The target is a CdiI immunity protein domain-containing protein from Arthrobacter.

Target sequence: MSVEWDAQQRDVVELVHSDGFQPWEVWVEYIAVAGNASEKAVADYIFGRGDLPQLERDLLDEGLKSLVEKEWDDQLPRFFQHVTRTNTGLEDR

Starting nanobody, numbered sequentially along the chain: DVQLQESGGGLVQAGGSLRLSCAASGSTSPIYVRGWWRQAPGKEREFVARISSSGDTRLADSVKGRFTISIDSAENTLALQMNRLKPEDTAVYYCFAYSRNDYWGQGTQVTVSS

Co-folded model of the target and the binder:
Amino acid sequence: MSVEWDAQQRDVVELVHSDGFQPWEVWVEYIAVAGNASEKAVADYIFGRGDLPQLERDLLDEGLKSLVEKEWDDQLPRFFQHVTRTNTGLEDR
Amino acid sequence: DVQLQESGGGLVQAGGSLRLSCAASGSTSPIYVRGWWRQAPGKEREFVARISSSGDTRLADSVKGRFTISIDSAENTLALQMNRLKPEDTAVYYCFAYSRNDYWGQGTQVTVSS
């Protein structure tokens, strides 16, 4: 079933793959915005192996925003303190 | 793609104020971070301020207390209010957006005379 992901899930799968986020990192931010699915269910969804109800997908999207913003902020000192940006996803498609 | 256009730059005397604006258009993809960077002649581009999609702000130490970053959601415009300007603030100011890729405006010149 993972071959025919809809656009919402496809975007998540590609983001997680390119940025190298771990399931626990995604799950923590998702729980922080009142997500109700288990870490395993979230992991299966973000790796394209499973599905989630629409509400949980939308909450996961909100958690991912927080995760991306935190990763960007972590890289900010590198832009002006002599540290190169983390090259997670160097092999992006 | 996101297209960014700055406005509001100009010449101002030290101690004065300017307000920069940045209009975003193009792609409907989420923008995670918006901000301002600046580049003085012969120097590398340096961070000034950013605002997250949640409204959290961060400013460089050199501008804290003098600059304020904001978003006008009705106009989808990013603003930088610059008060108590110093000659050291003279630079080209670039609007910046992160939406899986980095997007930059063309820049607007701010010149602060003593």
């Amino acid at each position: 079933m993972s071959v025919e992901w809809d656009a919402q899930q496809r975007d998540v799968v590609e983001l997680v793959h390119s940025d190298g986020f771990q399931p626990w990192e995604v799950w923590v931010e998702y729980i922080a915005v009142a997500g109700n699915a288990s870490e395993k269910a979230v992991a299966d969804y973000i790796f394209g192996r499973g599905d989630l109800p629409q509400l949980e997908r939308d909450l996961l999207d909100e958690g991912l925003k927080s995760l991306v913003e935190k990763e960007w902020d972590d890289q900010l000192p590198r832009f002006f303190q002599h540290v190169t940006r983390t090259n997670t996803g160097l092999e992006d498609r | 793609d996101v297209q960014l256009q700055e406005s509001g730059g100009g010449l101002v005397q030290a101690g004065g104020s300017l307000r920069l604006s940045c209009a975003a258009s193009g792609s409907t993809s989420p923008i995670y971070v918006r901000g301002w960077w600046r580049q003085a002649p012969g120097k590398e581009r340096e961070f000034v301020a950013r605002i997250s999609s949640s409204g959290d702000t961060r400013l460089a130490d050199s501008v804290k207390g003098r600059f304020t970053i904001s978003i006008d959601s009705a106009e989808n415009t990013l603003a930088l209010q610059m008060n108590r300007l110093k000659p050291e603030d003279t630079a080209v100011y670039y609007c910046f957006a992160y939406s899986r890729n980095d997007y930059w405006g063309q820049g607007t010149q701010v010149t602060v005379s003593s």

All structures and outcomes were computed rather than measured, with each effect drawn from a comparison of predicted interfaces.

The first variant, R58L in the binder's CDR2, scored above the starting design and became the running best. The model had found no reliable placement for the starting nanobody, whereas the variant docked with L58 grazing target L76. Leucine may suit that hydrophobic neighbor better than arginine, but so light a contact hardly explains the gain.

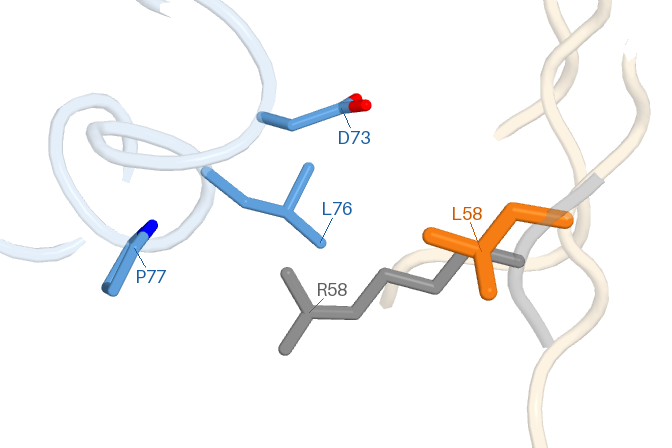
R58L near target D73, L76 and P77, with the old side chain in gray, the new one in orange and target residues in blue. Each close-up shows one of several predicted models, with close polar atoms joined by dashes; the discussion ignores those that don't recur across predictions.

R50G, also in CDR2, was predicted to be severely damaging. Binder R50 had lain against target W72 and formed a salt bridge with D73, an arrangement suited to arginine's long stem and charged tip. Glycine offered neither, and the complex lost its defined pose.

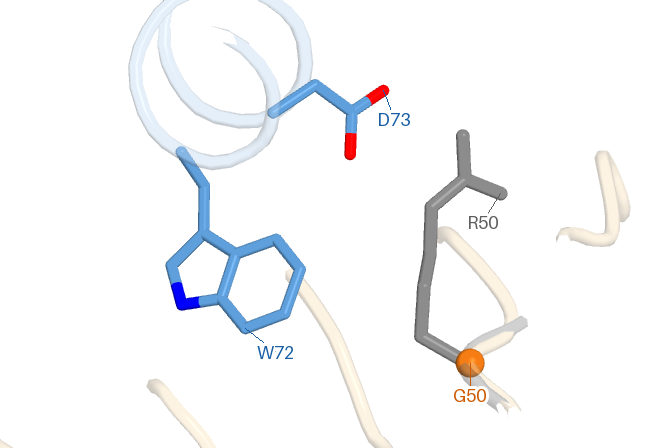
R50G overlaid on the earlier pose, with target W72 and D73.

The CDR3 substitution R100K was predicted to be tolerated, scoring level with the running best, and was not adopted. Although the pose shifted, lysine reproduced arginine's salt bridges to target D11 and E14 and its packing against E14 and L15. Either long, positive side chain appeared to suit this acidic patch.

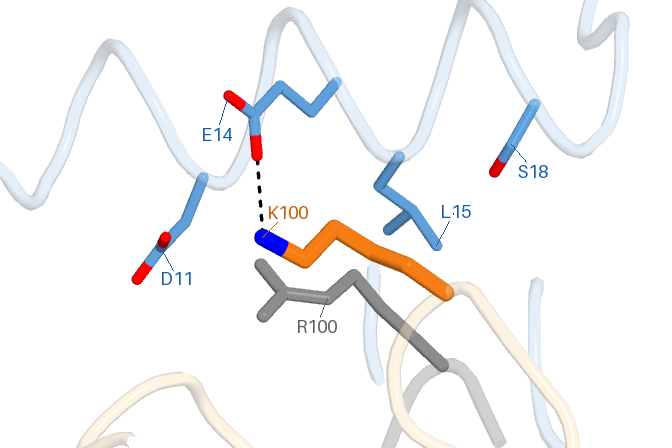
R100K with target D11, E14, L15 and S18.

With S52L+L58E, predicted affinity decreased sharply. In CDR2, S52 had rested against target E69 and L58 had brushed L76, but the variant could not be placed reliably. Leucine may have crowded E69, or glutamate may have been unwelcome near L76 and the acidic D73; the two effects could not be separated.

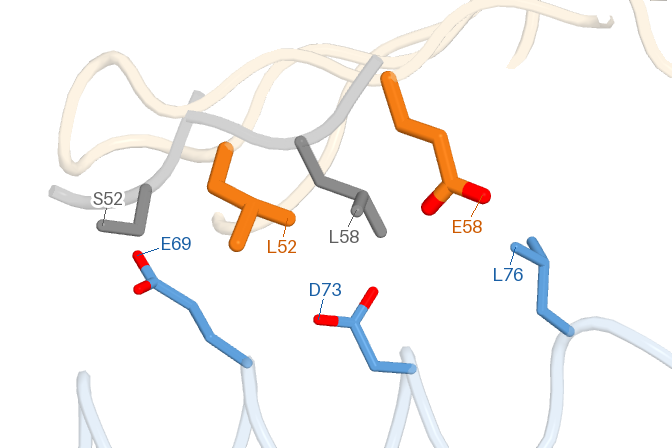
S52L+L58E with target E69, D73 and L76.

R100E scored far below the running best. It put a negative charge where arginine had paired with target D11 and E14, and no dependable pose remained. Since lysine had been tolerated, the likely cause was the change from attraction to repulsion.

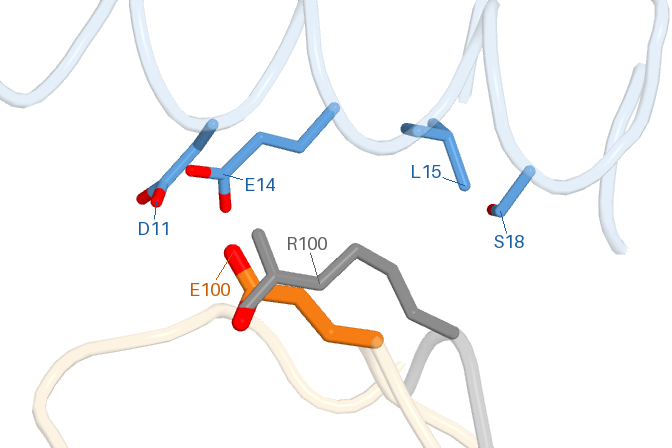
R100E overlaid on the earlier pose, with target D11, E14, L15 and S18.

P30L+R50M was much less likely to bind, by the model. P30 in CDR1 had only skimmed target D11, while R50 had engaged W72 and D73. Methionine kept a long stem but could not form the salt bridge. That loss may have contributed to the uncertain docking, though the proline substitution could also have done so.

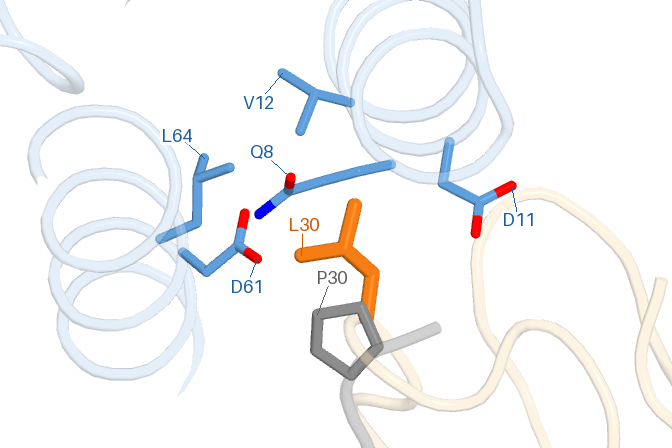
P30L with target Q8, D11, V12, D61 and L64.

The CDR1 pair S29D+V33M was predicted to be strongly damaging. Binder S29 had hydrogen-bonded to target D11, and V33 had sat against W72. Aspartate would bring like charges together, and methionine might fit poorly where a compact, branched residue had been. Either could explain why the variant found no settled position.

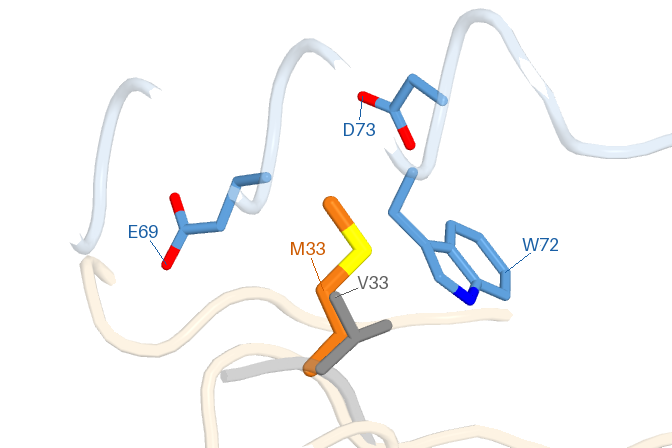
V33M overlaid on the earlier pose, with target E69, W72 and D73.

Predicted affinity also fell steeply with S53W+Y98N, which left the binding mode unresolved. S53 in CDR2 had hydrogen-bonded to target E69 through both backbone and side chain. Y98 in CDR3 had hydrogen-bonded to D19 while contacting V68 and W72. Tryptophan may have been too bulky for the first site, or asparagine too short and polar for the second.

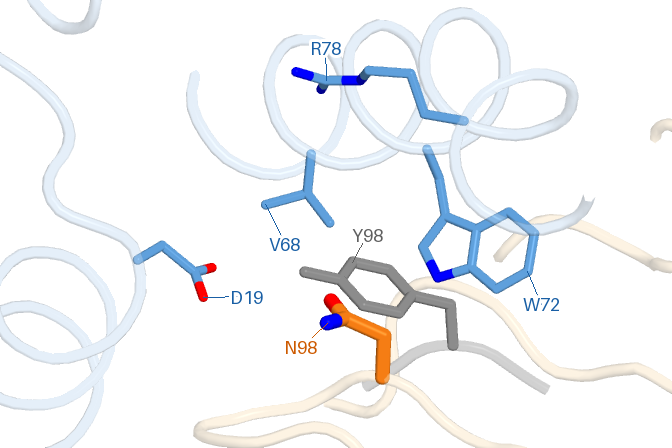
Y98N with target D19, V68, W72 and R78.

Y32R in CDR1 scored far below the running best. The tyrosine had nestled against target L15, K65 and V68, and with arginine the model could not dock the binder convincingly. This site probably favored an aromatic ring against its nonpolar surfaces, and a positive charge near K65 may have added a penalty.

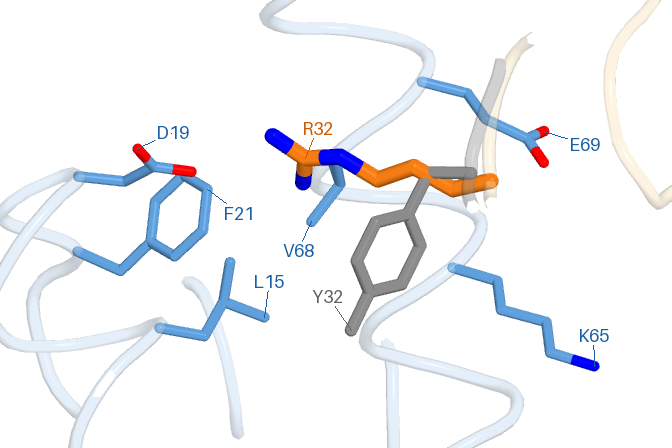
Y32R overlaid on the earlier pose, with target L15, D19, F21, K65, V68 and E69.

F96Y in CDR3 was predicted to be advantageous and joined L58 in the running best. Phenylalanine had already made contact with target W72. Tyrosine preserved that contact and added a hydrogen bond to the same residue, suggesting that its hydroxyl supplied a polar link without disturbing the ring's fit.

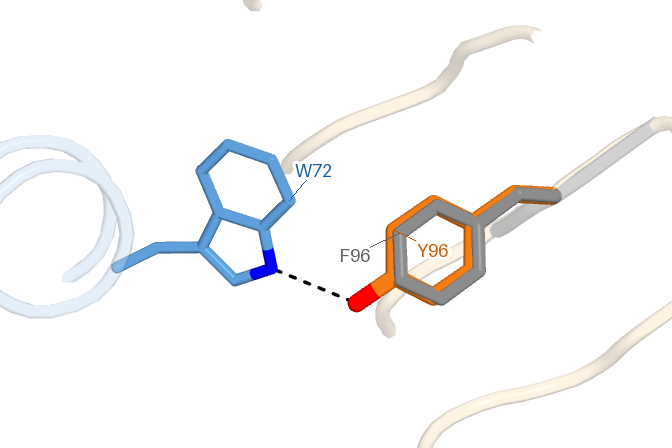
F96Y with target W72, showing the old binder overlaid on the new pose.

Predicted affinity increased with V33I+S54T, and both substitutions were carried forward. I33 in CDR1 stayed against target W72. In CDR2, S54 had scarcely reached target E69, whereas T54 hydrogen-bonded to it and leaned on K65. As the pose shifted, binder R50 gained a salt bridge to E69, S52 gained a hydrogen bond to it, and S53 traded its E69 hydrogen bonds for contact with K65. Slightly larger side chains may have filled the interface better, but neither could be credited alone.

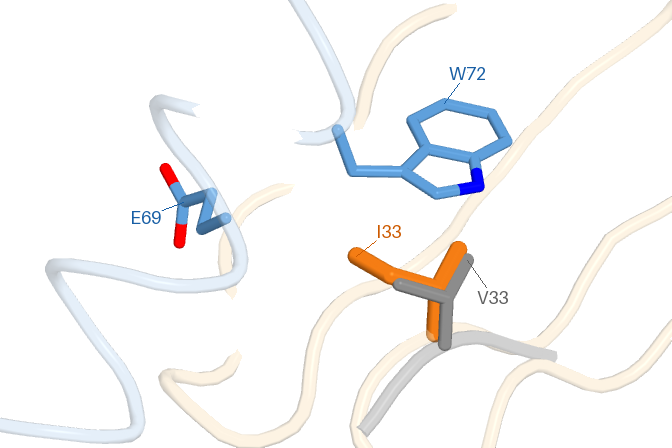
V33I with target E69 and W72.

R100Y was predicted to be severely damaging. Tyrosine retained contact with target E14 and L15, and both touched and hydrogen-bonded to D11, but the salt bridge to E14 was gone. The pose moved, bringing binder D56 against target E69 and taking binder F47 away from L76. Together with the lysine and glutamate results, this suggested that neutral contacts could not replace positive charge here.

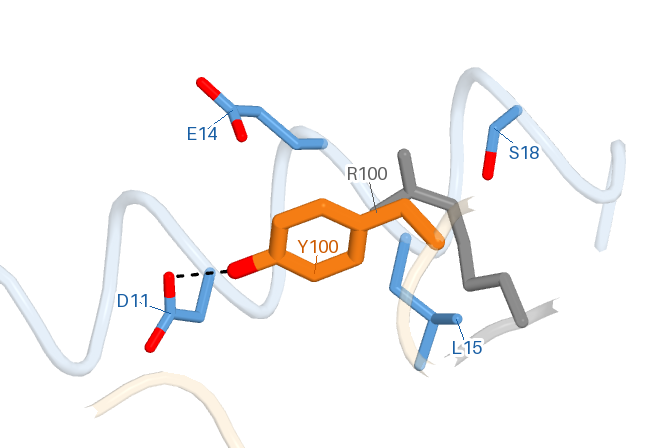
R100Y with target D11, E14, L15 and S18.

Y96F+R100G scored far below the running best and yielded no trustworthy pose. It removed both the hydroxyl of Y96, which had hydrogen-bonded to target W72, and the side chain of R100, which had engaged E14 and L15. Either loss could have mattered.

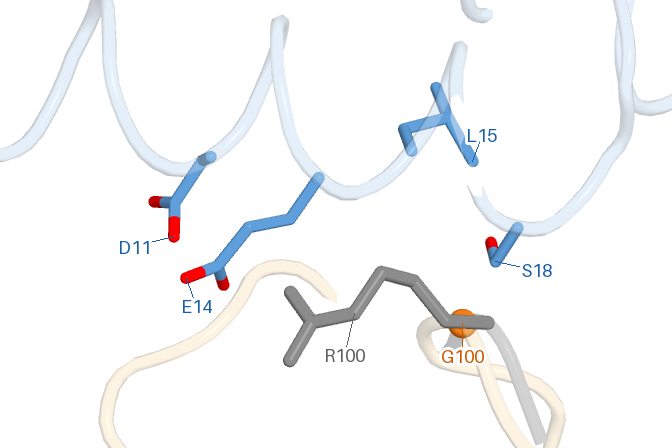
R100G overlaid on the earlier pose, with target D11, E14, L15 and S18.

With Y96F alone, predicted affinity decreased greatly. Phenylalanine still met target W72 but lacked tyrosine's hydrogen bond and its contact with F79. In the shifted pose, binder W37 left W72 and binder F47 reached target V83. This reversal supported the idea that the hydroxyl helped hold the nanobody in position.

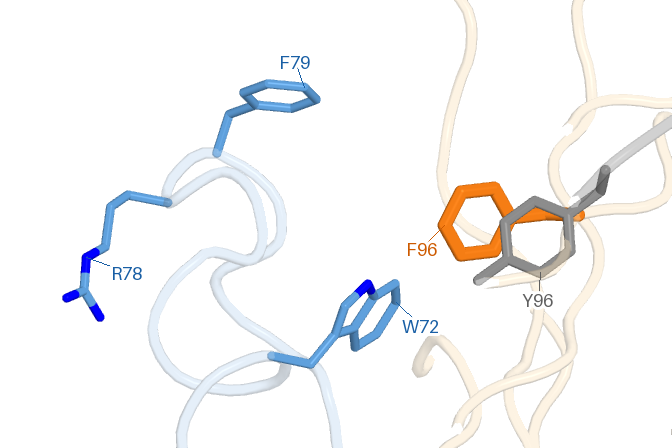
Y96F with target W72, R78 and F79.

T54V+Y96W was far less likely to bind, by the model, and had no well-defined placement. Valine resembled threonine in shape but lacked the hydroxyl for bonding to target E69. Tryptophan replaced the tyrosine's hydroxyl-bearing ring with a larger one beside target W72 and F79. Lost hydrogen bonding and crowding were both plausible causes.

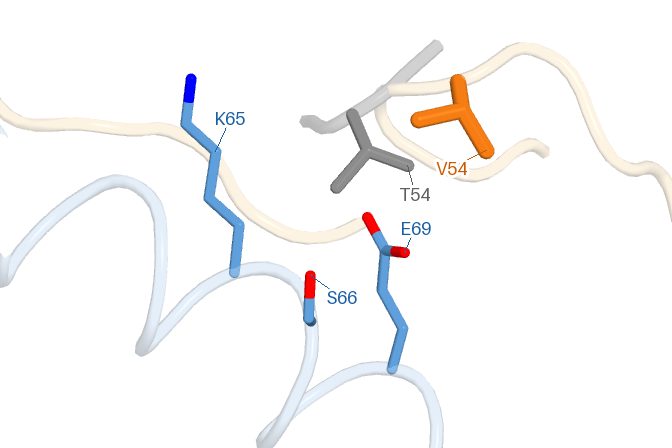
T54V with target K65, S66 and E69.

P30L on its own scored below the running best. Proline by then rested against target D11, whereas leucine lost that contact and only grazed D61. Proline's compact ring may have fitted better, or its constrained backbone may have helped shape CDR1.

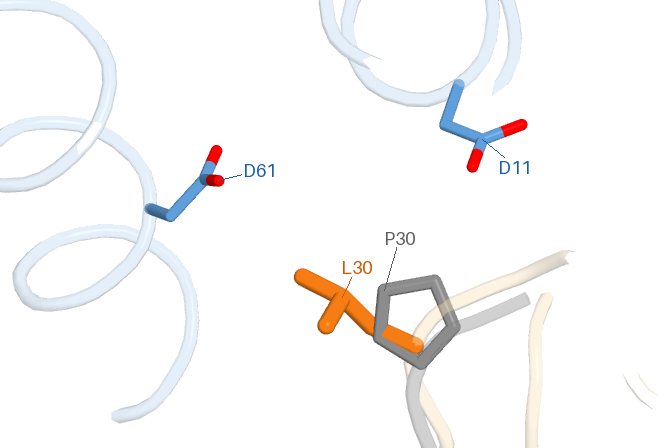
P30L with target D11 and D61.

Y32K+R50K was predicted to be heavily damaging, with no reliable docking. Binder Y32 had covered target L15, K65 and V68, while R50 had bridged E69 and D73 and lain against W72. Lysine at 32 echoed the earlier exchange of a ring for a positive charge. At 50 it kept the charge but lacked arginine's broad, flat tip, although the paired result could not show whether that mattered.

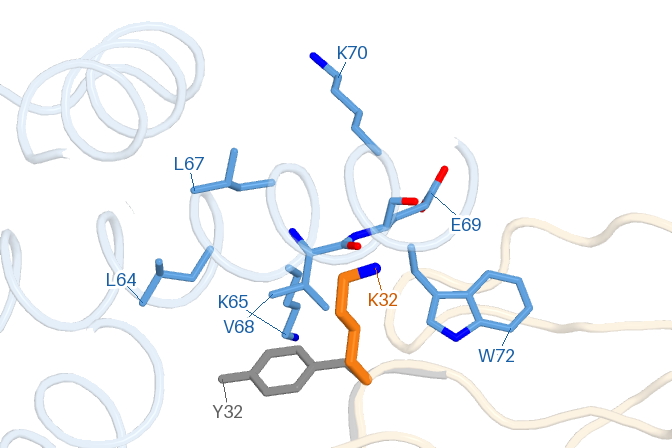
Y32K overlaid on the earlier pose, with target L64, K65, L67, V68, E69, K70 and W72.

S53A in CDR2 scored above the running best and was kept. Alanine touched target K65 as serine had, while binder W37 lost contact with target F80 and binder R50 lost its salt bridge to E69. These contacts did not explain the gain. One possibility was that serine's hydroxyl, no longer bonded to E69, had become a liability against the hydrocarbon stem of K65.

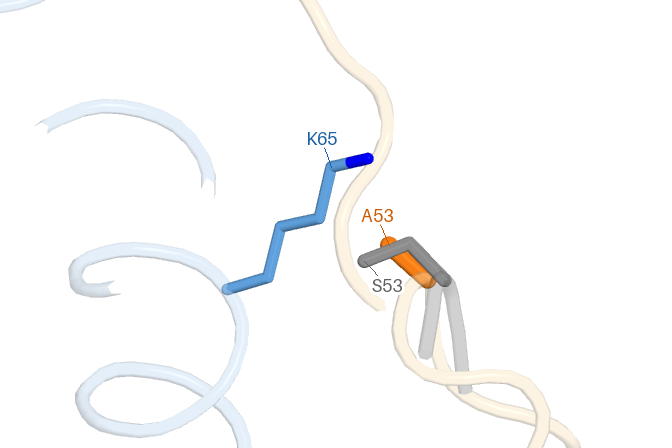
S53A with target K65.

Predicted affinity decreased with P30A, and the running best was unchanged. Alanine made no consistent contact where proline had met target D11. The neighboring binder S29 also lost its hydrogen bond to D11, while binder W37 gained contact with target L76. Since both leucine and alanine fared worse, proline's shape and rigidity probably mattered more than size alone.

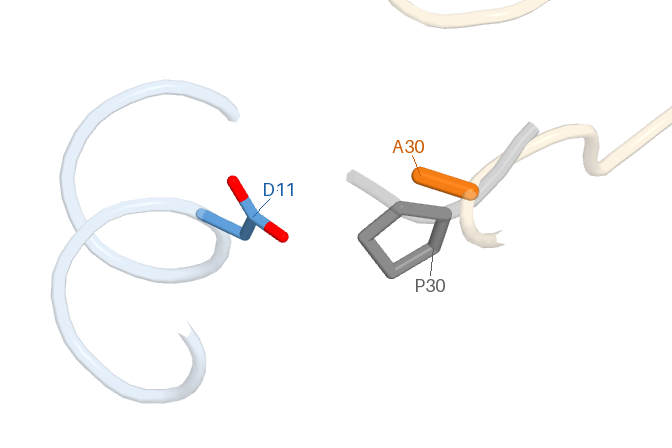
P30A with target D11.

The best design overall carried V33I+S53A+S54T+R58L+F96Y. It scored far above the starting nanobody and had a confidently predicted interface.

Final sequence: DVQLQESGGGLVQAGGSLRLSCAASGSTSPIYIRGWWRQAPGKEREFVARISATGDTLLADSVKGRFTISIDSAENTLALQMNRLKPEDTAVYYCYAYSRNDYWGQGTQVTVSS

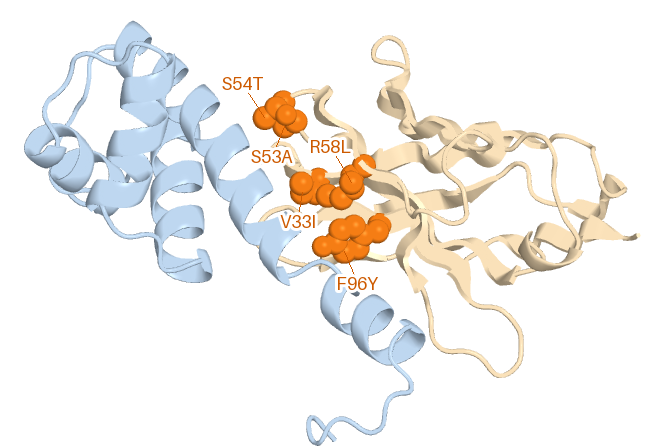
The final complex, with the target in pale blue, the binder in pale orange and the side chains that differ from the start as orange spheres.

The predictions favored a binder that surrounded target W72 with nonpolar surface and met the nearby acids with positive or hydrogen-bonding groups. Binder I33, F47, R50, Y96 and Y98 enclosed W72, with tyrosine clearly preferred to phenylalanine at 96. Y98 also reached target D19 and V68, and the ring of Y32 covered L15, K65 and V68. The framework residues F47 and W37 extended the interface to target L76 and P77, respectively. Leucine was favored over arginine at binder position 58, although it made no final contact.

Around this core, the model favored arginine at binder position 50 for target D73, and arginine or lysine at 100 for D11 and E14. Binder S29 and P30 also engaged D11, with proline preferred to either replacement. Small CDR2 residues suited target K65 and E69: serine at 52 and threonine at 54 supplied hydrogen bonds, and alanine at 53 supplied a nonpolar contact. Binder D56 remained close to the like charge of target E69, and no alternative was tested.

The predictions argued most directly against losing the positive charge at binder position 100, stripping the side chain from 50, removing the hydroxyl at 96, replacing the ring at 32 with arginine, or giving up proline at 30. Bulky residues at 52 and 53 and new acids at 29 and 58 also appeared unfavorable, though that evidence came only from paired substitutions.